# Fitting a minibinder to an Amycolatopsis SseB domain protein

The target is an SseB protein N-terminal domain-containing protein from Amycolatopsis, possibly just one domain of it: MSECVSEVPGAVPTDPVDAVLRLLADGRAEPRDLLEVLPGVVFGIAVDASGTAIVEPSPDGLPTVLVTTAPGHRERVDVPGWLDARLADLAAALPSDGVDVLLNPGGSTSRRVSAQSVRQAWLDAGTE

The starting design is a 63-residue minibinder: SPPPKMKLFSEEEKREIREIWREIKRLLERGDLEGAMRIVRENPEYEEILIGLVKDYLREKLQ

Computed backbone of the complex, before any changes:
């Protein structure tokens, strides 16, 4: 199933986070732009059969929770289940001991976001 | 039976966490780590996220 599911998704992003991830991969956005769009998304958190978040090393070797920005990204990840979560749920669920988030694992625009950034984005959401 | 879950908070609980964090941050800005951690311990249901926020703050402000 590998290469024939290349990262040439449709011309339309699945959600605002996917849109920014594409711009980041193209050098046309800044990391802070990603944090501004996190509140608008219902994430999928990969969970094991007992409902505990799955932690896997990112491509750069750091522990991460596997998170999708829309259901269409789930096919790249072979896990028992997914838990829907908004930004506040994701931020609250991250362990305090340095586990980050890997957005859209297996995709060409996949990106690791630090737990600190996720929590900061949550704190910033709703501020005028 | 549902699998064990990540902690999902209600909208009121999320608002409460923000309010508690605001007080903790105020204490940290004054250098009162003992007071800040007392508030964390007084809210054990939110301990994981409050500790994360304290660690984030200290990492950012002490460099």

The site spans two helical stretches of the target, around Ala92 and Trp122, the loop around Pro95, and strands bearing Ile45, Val55 and Leu83. The complexes here are computer models, and every binding outcome is a prediction drawn from them, with nothing measured.

Each step swaps binder residues in the current lead, the best design so far. At first that is the starting design, which the model cannot place reliably on the target.

## The binder's N-terminal loop and helices

The first step combines Phe9Asn in the loop with Arg18Met in helix 1, and the variant is predicted to be the weaker binder. It gives up an aromatic ring and a positive charge, but neither design docks convincingly, so there are no contacts to explain the drop.

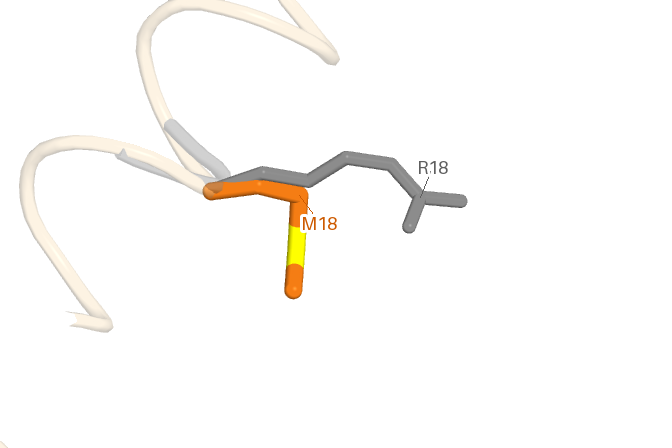
Arg18Met, with the old binder laid onto the new pose, the old side chain gray and the new one orange; target residues, blue in these close-ups, are too distant to appear. The close-ups each come from a single predicted structure, whose polar contacts are dashed; some don't hold up in repeat predictions, and the text doesn't count them.

Checked in silico, Met6Arg in the loop with Leu53Phe in helix 3 looks like a downgrade. The binder's placement stays uncertain, and the two effects cannot be separated.

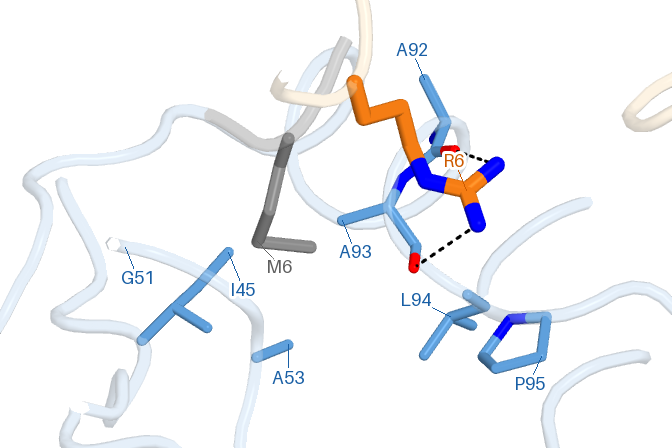
Met6Arg with target residues including Ile45, Ala53 and Ala93.

The Asp56Gln variant probably binds less strongly, according to the model. Helix 3 loses a negative charge, though without a dependable pose the cause is unclear. The starting design remains the current lead.

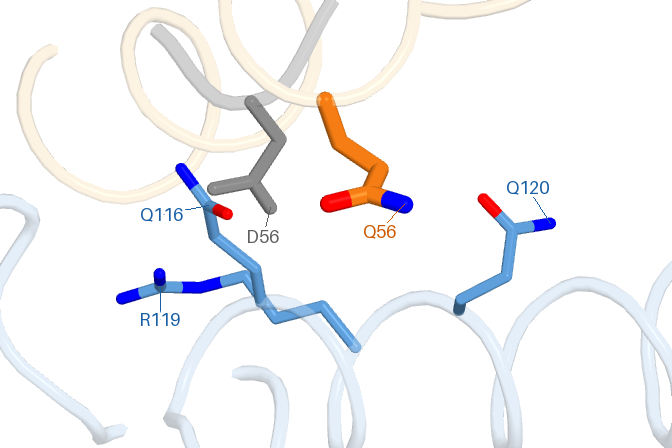
Asp56Gln with the target's Gln116, Arg119 and Gln120.

Lys14Leu with Leu53Phe is predicted to benefit binding, and both swaps go forward. A well-defined complex now appears. In helix 1, Leu14 rests against the target's Ala88 and Trp122, while Phe53 meets the target's Arg119, Trp122 and Leu123. Two hydrophobic side chains flanking one tryptophan plausibly anchor the helices. Phe53 did not rescue the earlier Arg6 variant, so its value may depend on its company.

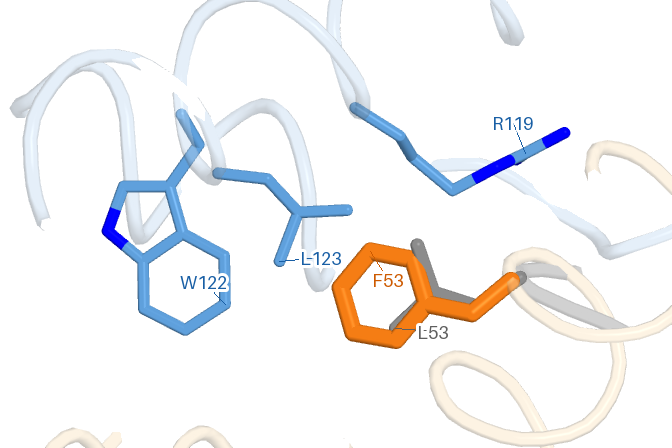
Leu53Phe with the target's Arg119, Trp122 and Leu123.

## Loop positions 8 and 6

Built from the current lead, Leu8Met is predicted to be neither stronger nor weaker. Methionine lies against the target's Asp89 just as leucine does, although binder Ile49 loses touch with the target's Trp122. The two similarly sized, nonpolar side chains seem interchangeable here, and Leu8 stays.

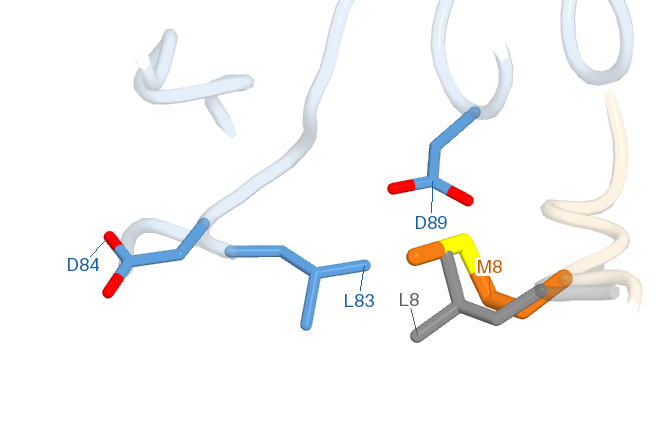
Leu8Met with the target's Leu83, Asp84 and Asp89.

In silico, Leu8Lys looks like a step down. Lysine might be expected to pair with the target's Asp89, yet it finds no lasting partner and the pose shifts. Binder Arg22 and Lys25 gain hydrogen bonds to the target's Leu123 backbone and Gln120, respectively, but Arg18 loses its bond to the target's Trp122 backbone, and Glu48 its bonds to the target's Ser96. Position 8 appears to want a nonpolar group despite the nearby acid.

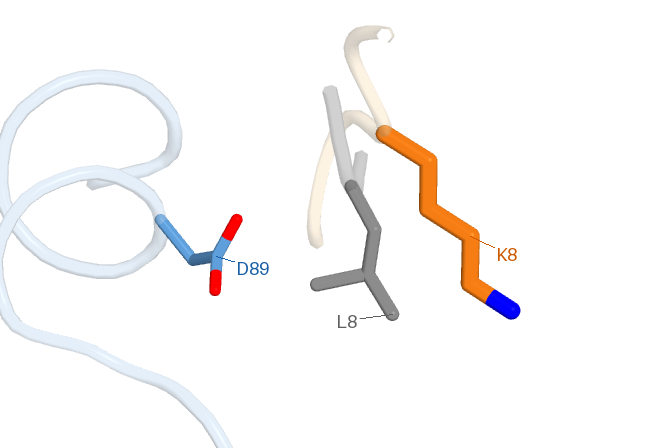
Leu8Lys with the target's Asp89.

Met6Pro is expected to bind more strongly and becomes the current lead. Proline keeps methionine's contacts with the target's Ile45, Ala53, Leu83 and Ala93, and adds Thr52. Its ring also restricts the backbone, which may lower the cost of ordering the loop on binding.

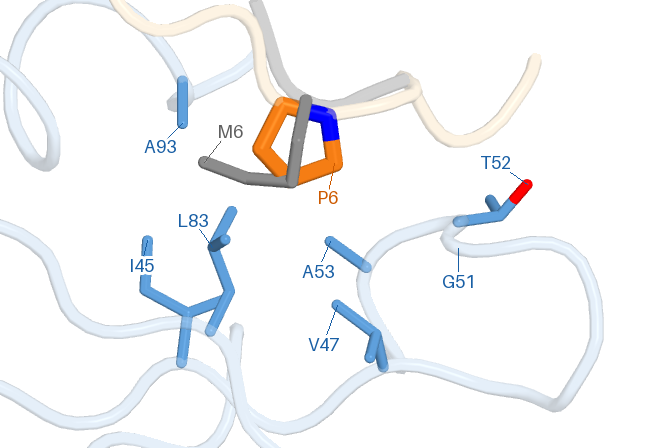
Met6Pro with target residues including Ile45, Thr52, Ala53 and Leu83.

## The helices facing the target's Arg119 and Trp122

Together, Leu14Lys, Ile49Leu and Asp56Ser are predicted to be highly detrimental. The model can no longer place the binder. In the current lead, Leu14 and Ile49 both touch the target's Trp122, and Asp56 forms a salt bridge with the target's Arg119. All three supports change at once, so none can be singled out.

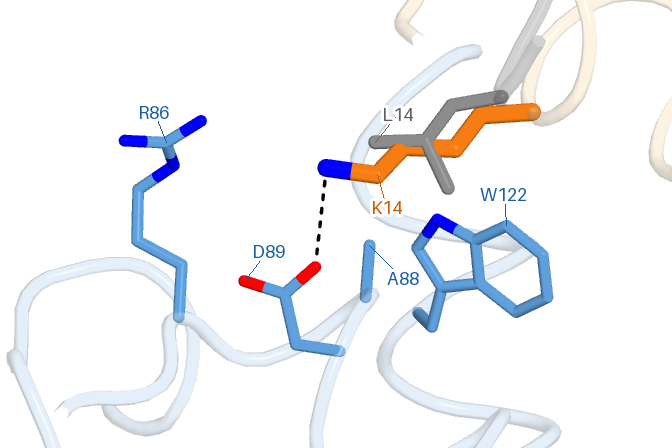
Leu14Lys with the target's Arg86, Ala88, Asp89 and Trp122.

The variant carrying Gly52Ala and Arg59Glu, both in helix 3, is computed to be the weaker binder. Alanine presses against the target's Ser96 and Arg119, which glycine only grazes. Glu59 removes a like-charge pairing with that arginine but forfeits a hydrogen bond to the target's Gln116. Binder Glu48, Ile49 and Ile51 each lose an interaction too, so perhaps the added methyl group nudges the helix away.

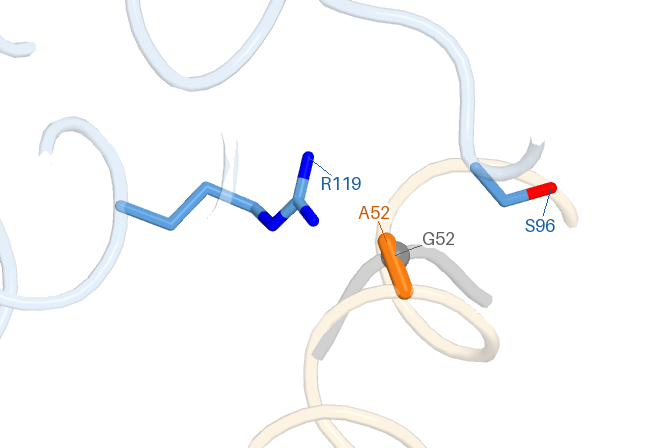
Gly52Ala with the target's Ser96 and Arg119.

Modelled on its own, Phe53Tyr looks like a major downgrade. Phenylalanine nestles among the target's Arg119, Trp122 and Leu123, but with one added hydroxyl the binder has no reliable pose. The pocket probably lacks either room or a hydrogen-bond partner for that group.

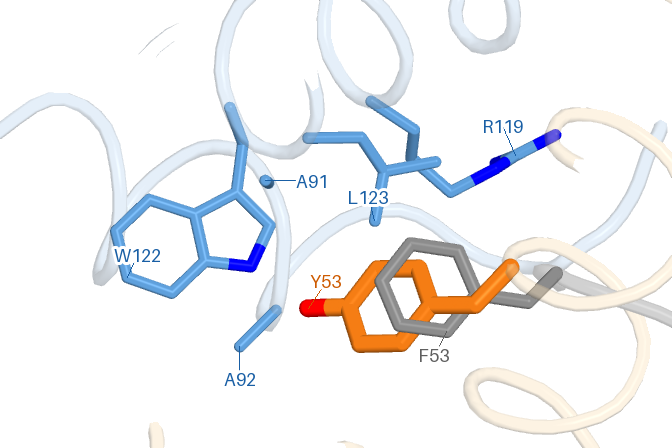
Phe53Tyr with target residues including Ala92, Arg119, Trp122 and Leu123.

## The loop along the target's strands

With Pro3Asn, Pro4Phe and Arg18Lys, the design is predicted to bind much more strongly, and all three are carried forward. Position 4 keeps its backbone hydrogen bond with the target's Ala53, while its side chain, which touched only Pro95, now also reaches the target's Ala53, Val55, Val65 and Val99. Asn3 gives up a contact with the target's Thr52. Lys18 keeps the hydrogen bond to the target's Trp122 backbone but drops the one to Leu123, and binder Lys55 gains a salt bridge with the target's Asp97. Filling a hydrophobic hollow with Phe4 is the likeliest explanation, though that swap is never tested alone.

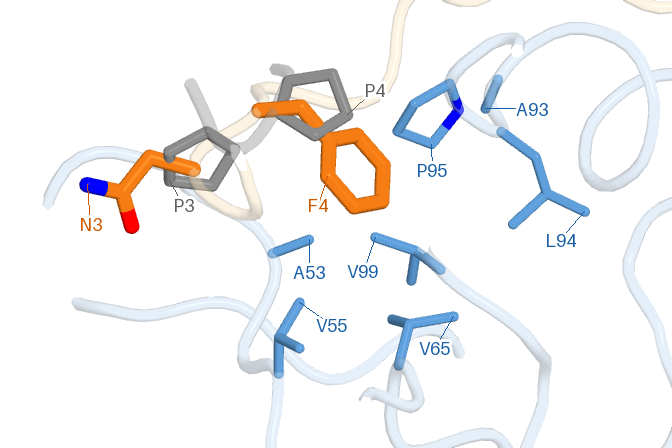
Pro4Phe and Pro3Asn with target residues including Ala53, Val55, Val65 and Pro95.

Pro6Arg is likely, by the prediction, to harm binding badly. Proline sits against the target's Ile45, Val47, Ala53 and Leu83, whereas arginine touches only Ala93. The salt bridge from binder Lys55 disappears as well. A long, charged side chain seems ill suited to this greasy patch.

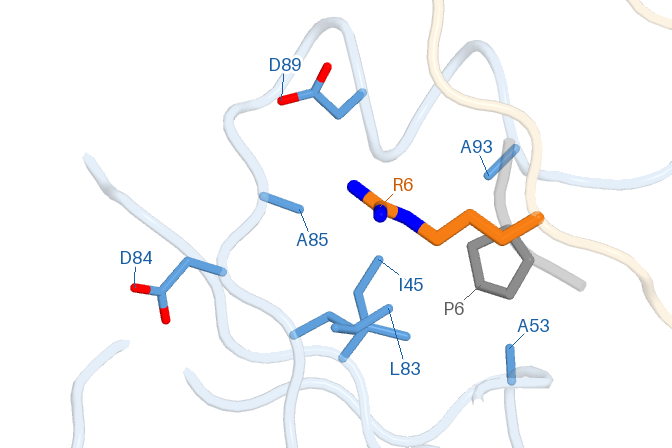
Pro6Arg with target residues including Ile45, Ala53, Leu83 and Ala93.

## Helix 3 around position 56

The Asp56Tyr variant comes out as a far weaker binder in the model. Tyrosine leans on the target's Gln116 and Gln120, but loses the salt bridge to Arg119 and the backbone hydrogen bond to Gln116. Since this is a lone swap, it is good evidence that aspartate's polar interactions are worth more than added bulk.

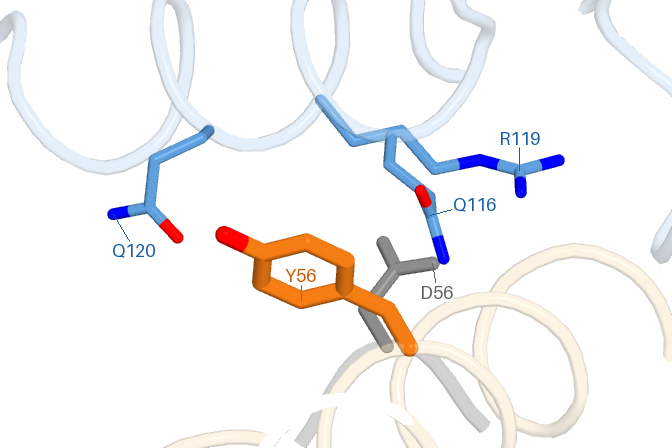
Asp56Tyr with the target's Gln116, Arg119 and Gln120.

Checked computationally, Glu48Thr with Asp56Asn and Arg59Asn looks like a steep downgrade. Thr48 still touches the target's Pro95 but loses glutamate's hydrogen bonds to Ser96. Neutral Asn56 cannot form the salt bridge, and Asn59 no longer reaches the target's Gln116. Helix 3 sheds polar ties along its length, and the losses probably add up.

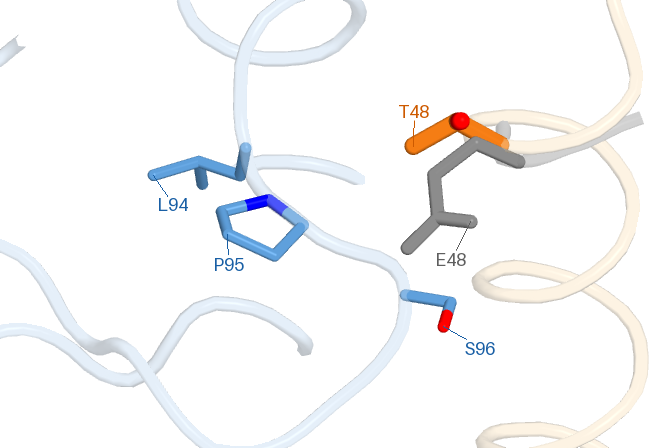
Glu48Thr with the target's Leu94, Pro95 and Ser96.

A variant with Leu8Met, Phe53Trp and Asp56Thr is expected to bind much less strongly. Met8 adds a contact with the target's Leu83, the larger Trp53 trades the target's Leu123 for Ala92, and Thr56 only brushes its neighbors, with no salt bridge. Binder Phe4 and Pro6 also lose contacts. Because Leu8Met was neutral earlier, suspicion falls on the helix swaps.

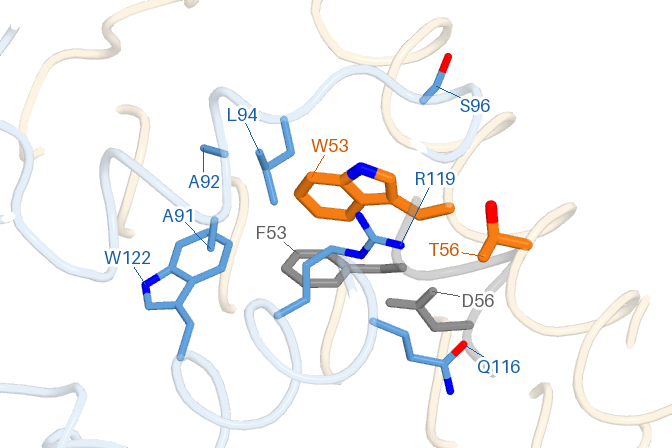
Phe53Trp and Asp56Thr with target residues including Ala92, Gln116, Arg119 and Trp122.

## The loop and helices together

Leu8Phe with Ile49Val is predicted to help binding, and the pair enters the current lead. Where leucine touched only the target's Asp89, phenylalanine also covers Ile45, Leu83, Ala85 and Ala93. The smaller Val49 keeps the target's Ala92 but lets go of Arg119, and binder Phe4 and Pro6 give up some contacts. The ring's broad nonpolar footprint plausibly outweighs these losses, although the two swaps share the result.

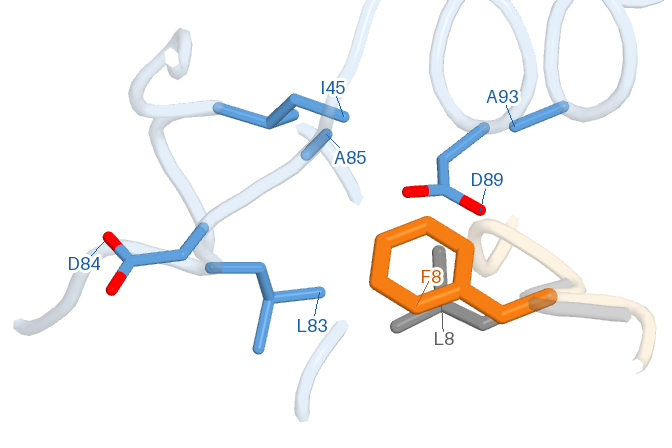
Leu8Phe with target residues including Ile45, Leu83, Ala85 and Asp89.

Built from that lead, the Phe4Tyr, Ile51Leu and Asp56Glu variant is the weaker binder in the prediction. Tyr4 keeps the backbone hydrogen bond but loses the target's Val65, and Leu51 only skims the target's Ser96. Glu56 preserves the salt bridge, yet positions 56 and 59 both lose their hydrogen bonds to the target's Gln116. Binder Lys55 gains one to the target's Ser96, apparently too little to offset several poorer fits.

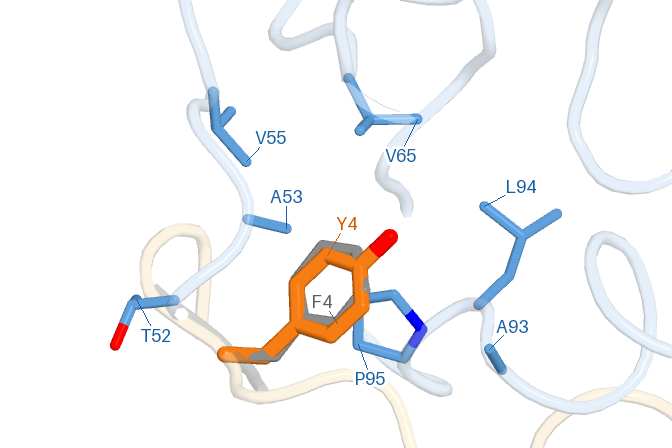
Phe4Tyr with target residues including Ala53, Val55, Val65 and Pro95.

In silico, Lys5Arg with Leu14Lys and Glu48Gln looks like a wash, so the current lead stands. Arg5 keeps a hydrogen bond to the target's Ser50 backbone but leaves Thr52. Lys14 still lies along the target's Ala88 and Trp122 and adds a salt bridge to Asp89, while binder Glu11 loses its own with the target's Arg86. Gln48 hydrogen-bonds to the backbone of the target's Ala93 and Leu94 instead of Ser96, and removes a like-charge pairing with Asp97. Gains and losses seem to cancel, and leucine is evidently not essential at position 14 in this setting.

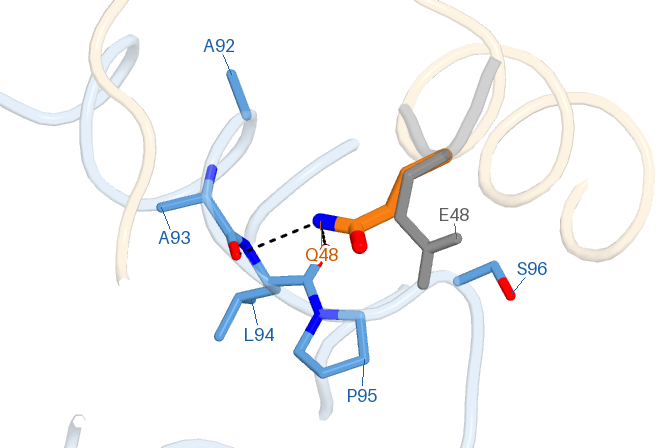
Glu48Gln with target residues including Ala93, Leu94, Pro95 and Ser96.

Pro6Gly, Phe8Ile and Glu48Lys together are predicted to bind far less strongly. The binder's position on the target becomes uncertain again. Glycine loosens the loop, isoleucine lacks the ring's broad face, and lysine reverses the charge of the side chain that bonded to the target's Ser96. Any of these could contribute.

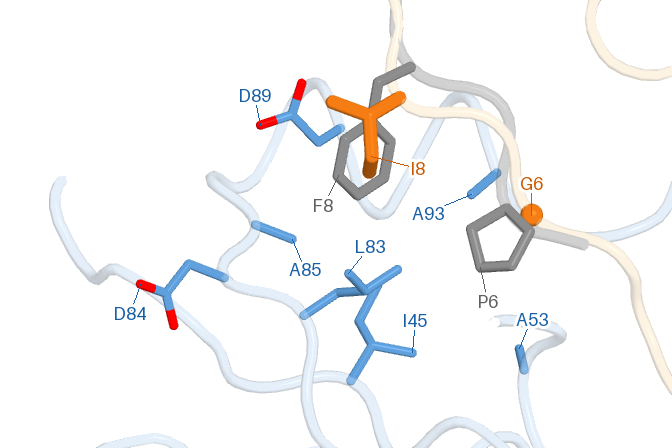
Phe8Ile and Pro6Gly with target residues including Ile45, Ala53, Leu83 and Asp89.

## What this target wants

The best design overall carries Pro3Asn, Pro4Phe, Met6Pro, Leu8Phe, Lys14Leu, Arg18Lys, Ile49Val and Leu53Phe. It is predicted to bind far better than the start, with a confidently modelled interface.

Its sequence is: SPNFKPKFFSEEELREIKEIWREIKRLLERGDLEGAMRIVRENPEYEEVLIGFVKDYLREKLQ

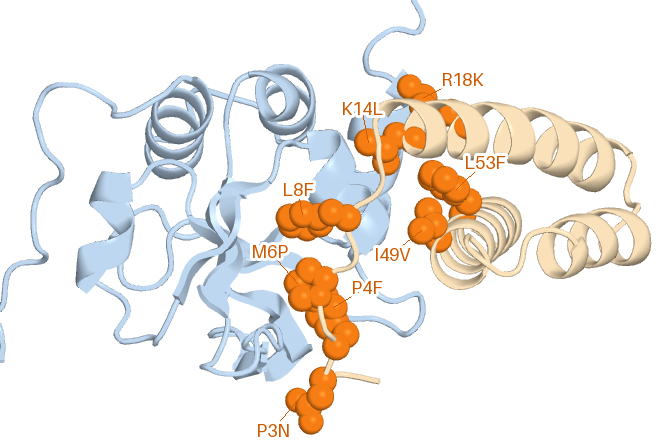
The final complex, with the target pale blue, the binder pale orange, and side chains that differ from the start as orange spheres.

The predictions favor a nonpolar binder loop laid along the target's strands. That means Phe4 against the target's Val55, Val65 and Pro95, a rigid Pro6 against its Ala53 and Leu83, and Phe8 spanning its Ile45 to Ala93 patch.

On the helices, they favor surrounding the target's Trp122 with binder Phe53, Ile17, Lys18 and a side chain with a nonpolar stretch at position 14, either leucine or, in one combination, lysine. Helix 3 does best with a hydrogen-bonding glutamate or glutamine at position 48, Asp56 paired with the target's Arg119, and Arg59 reaching the target's Gln116.

They argue against positive charge at binder positions 6 and 8, a hydroxyl on the ring at 53, and replacing Asp56, since every variant that does so fares worse. More tentatively, as these swaps come only in combinations, they discourage tyrosine at 4, alanine at 52 and tryptophan at 53.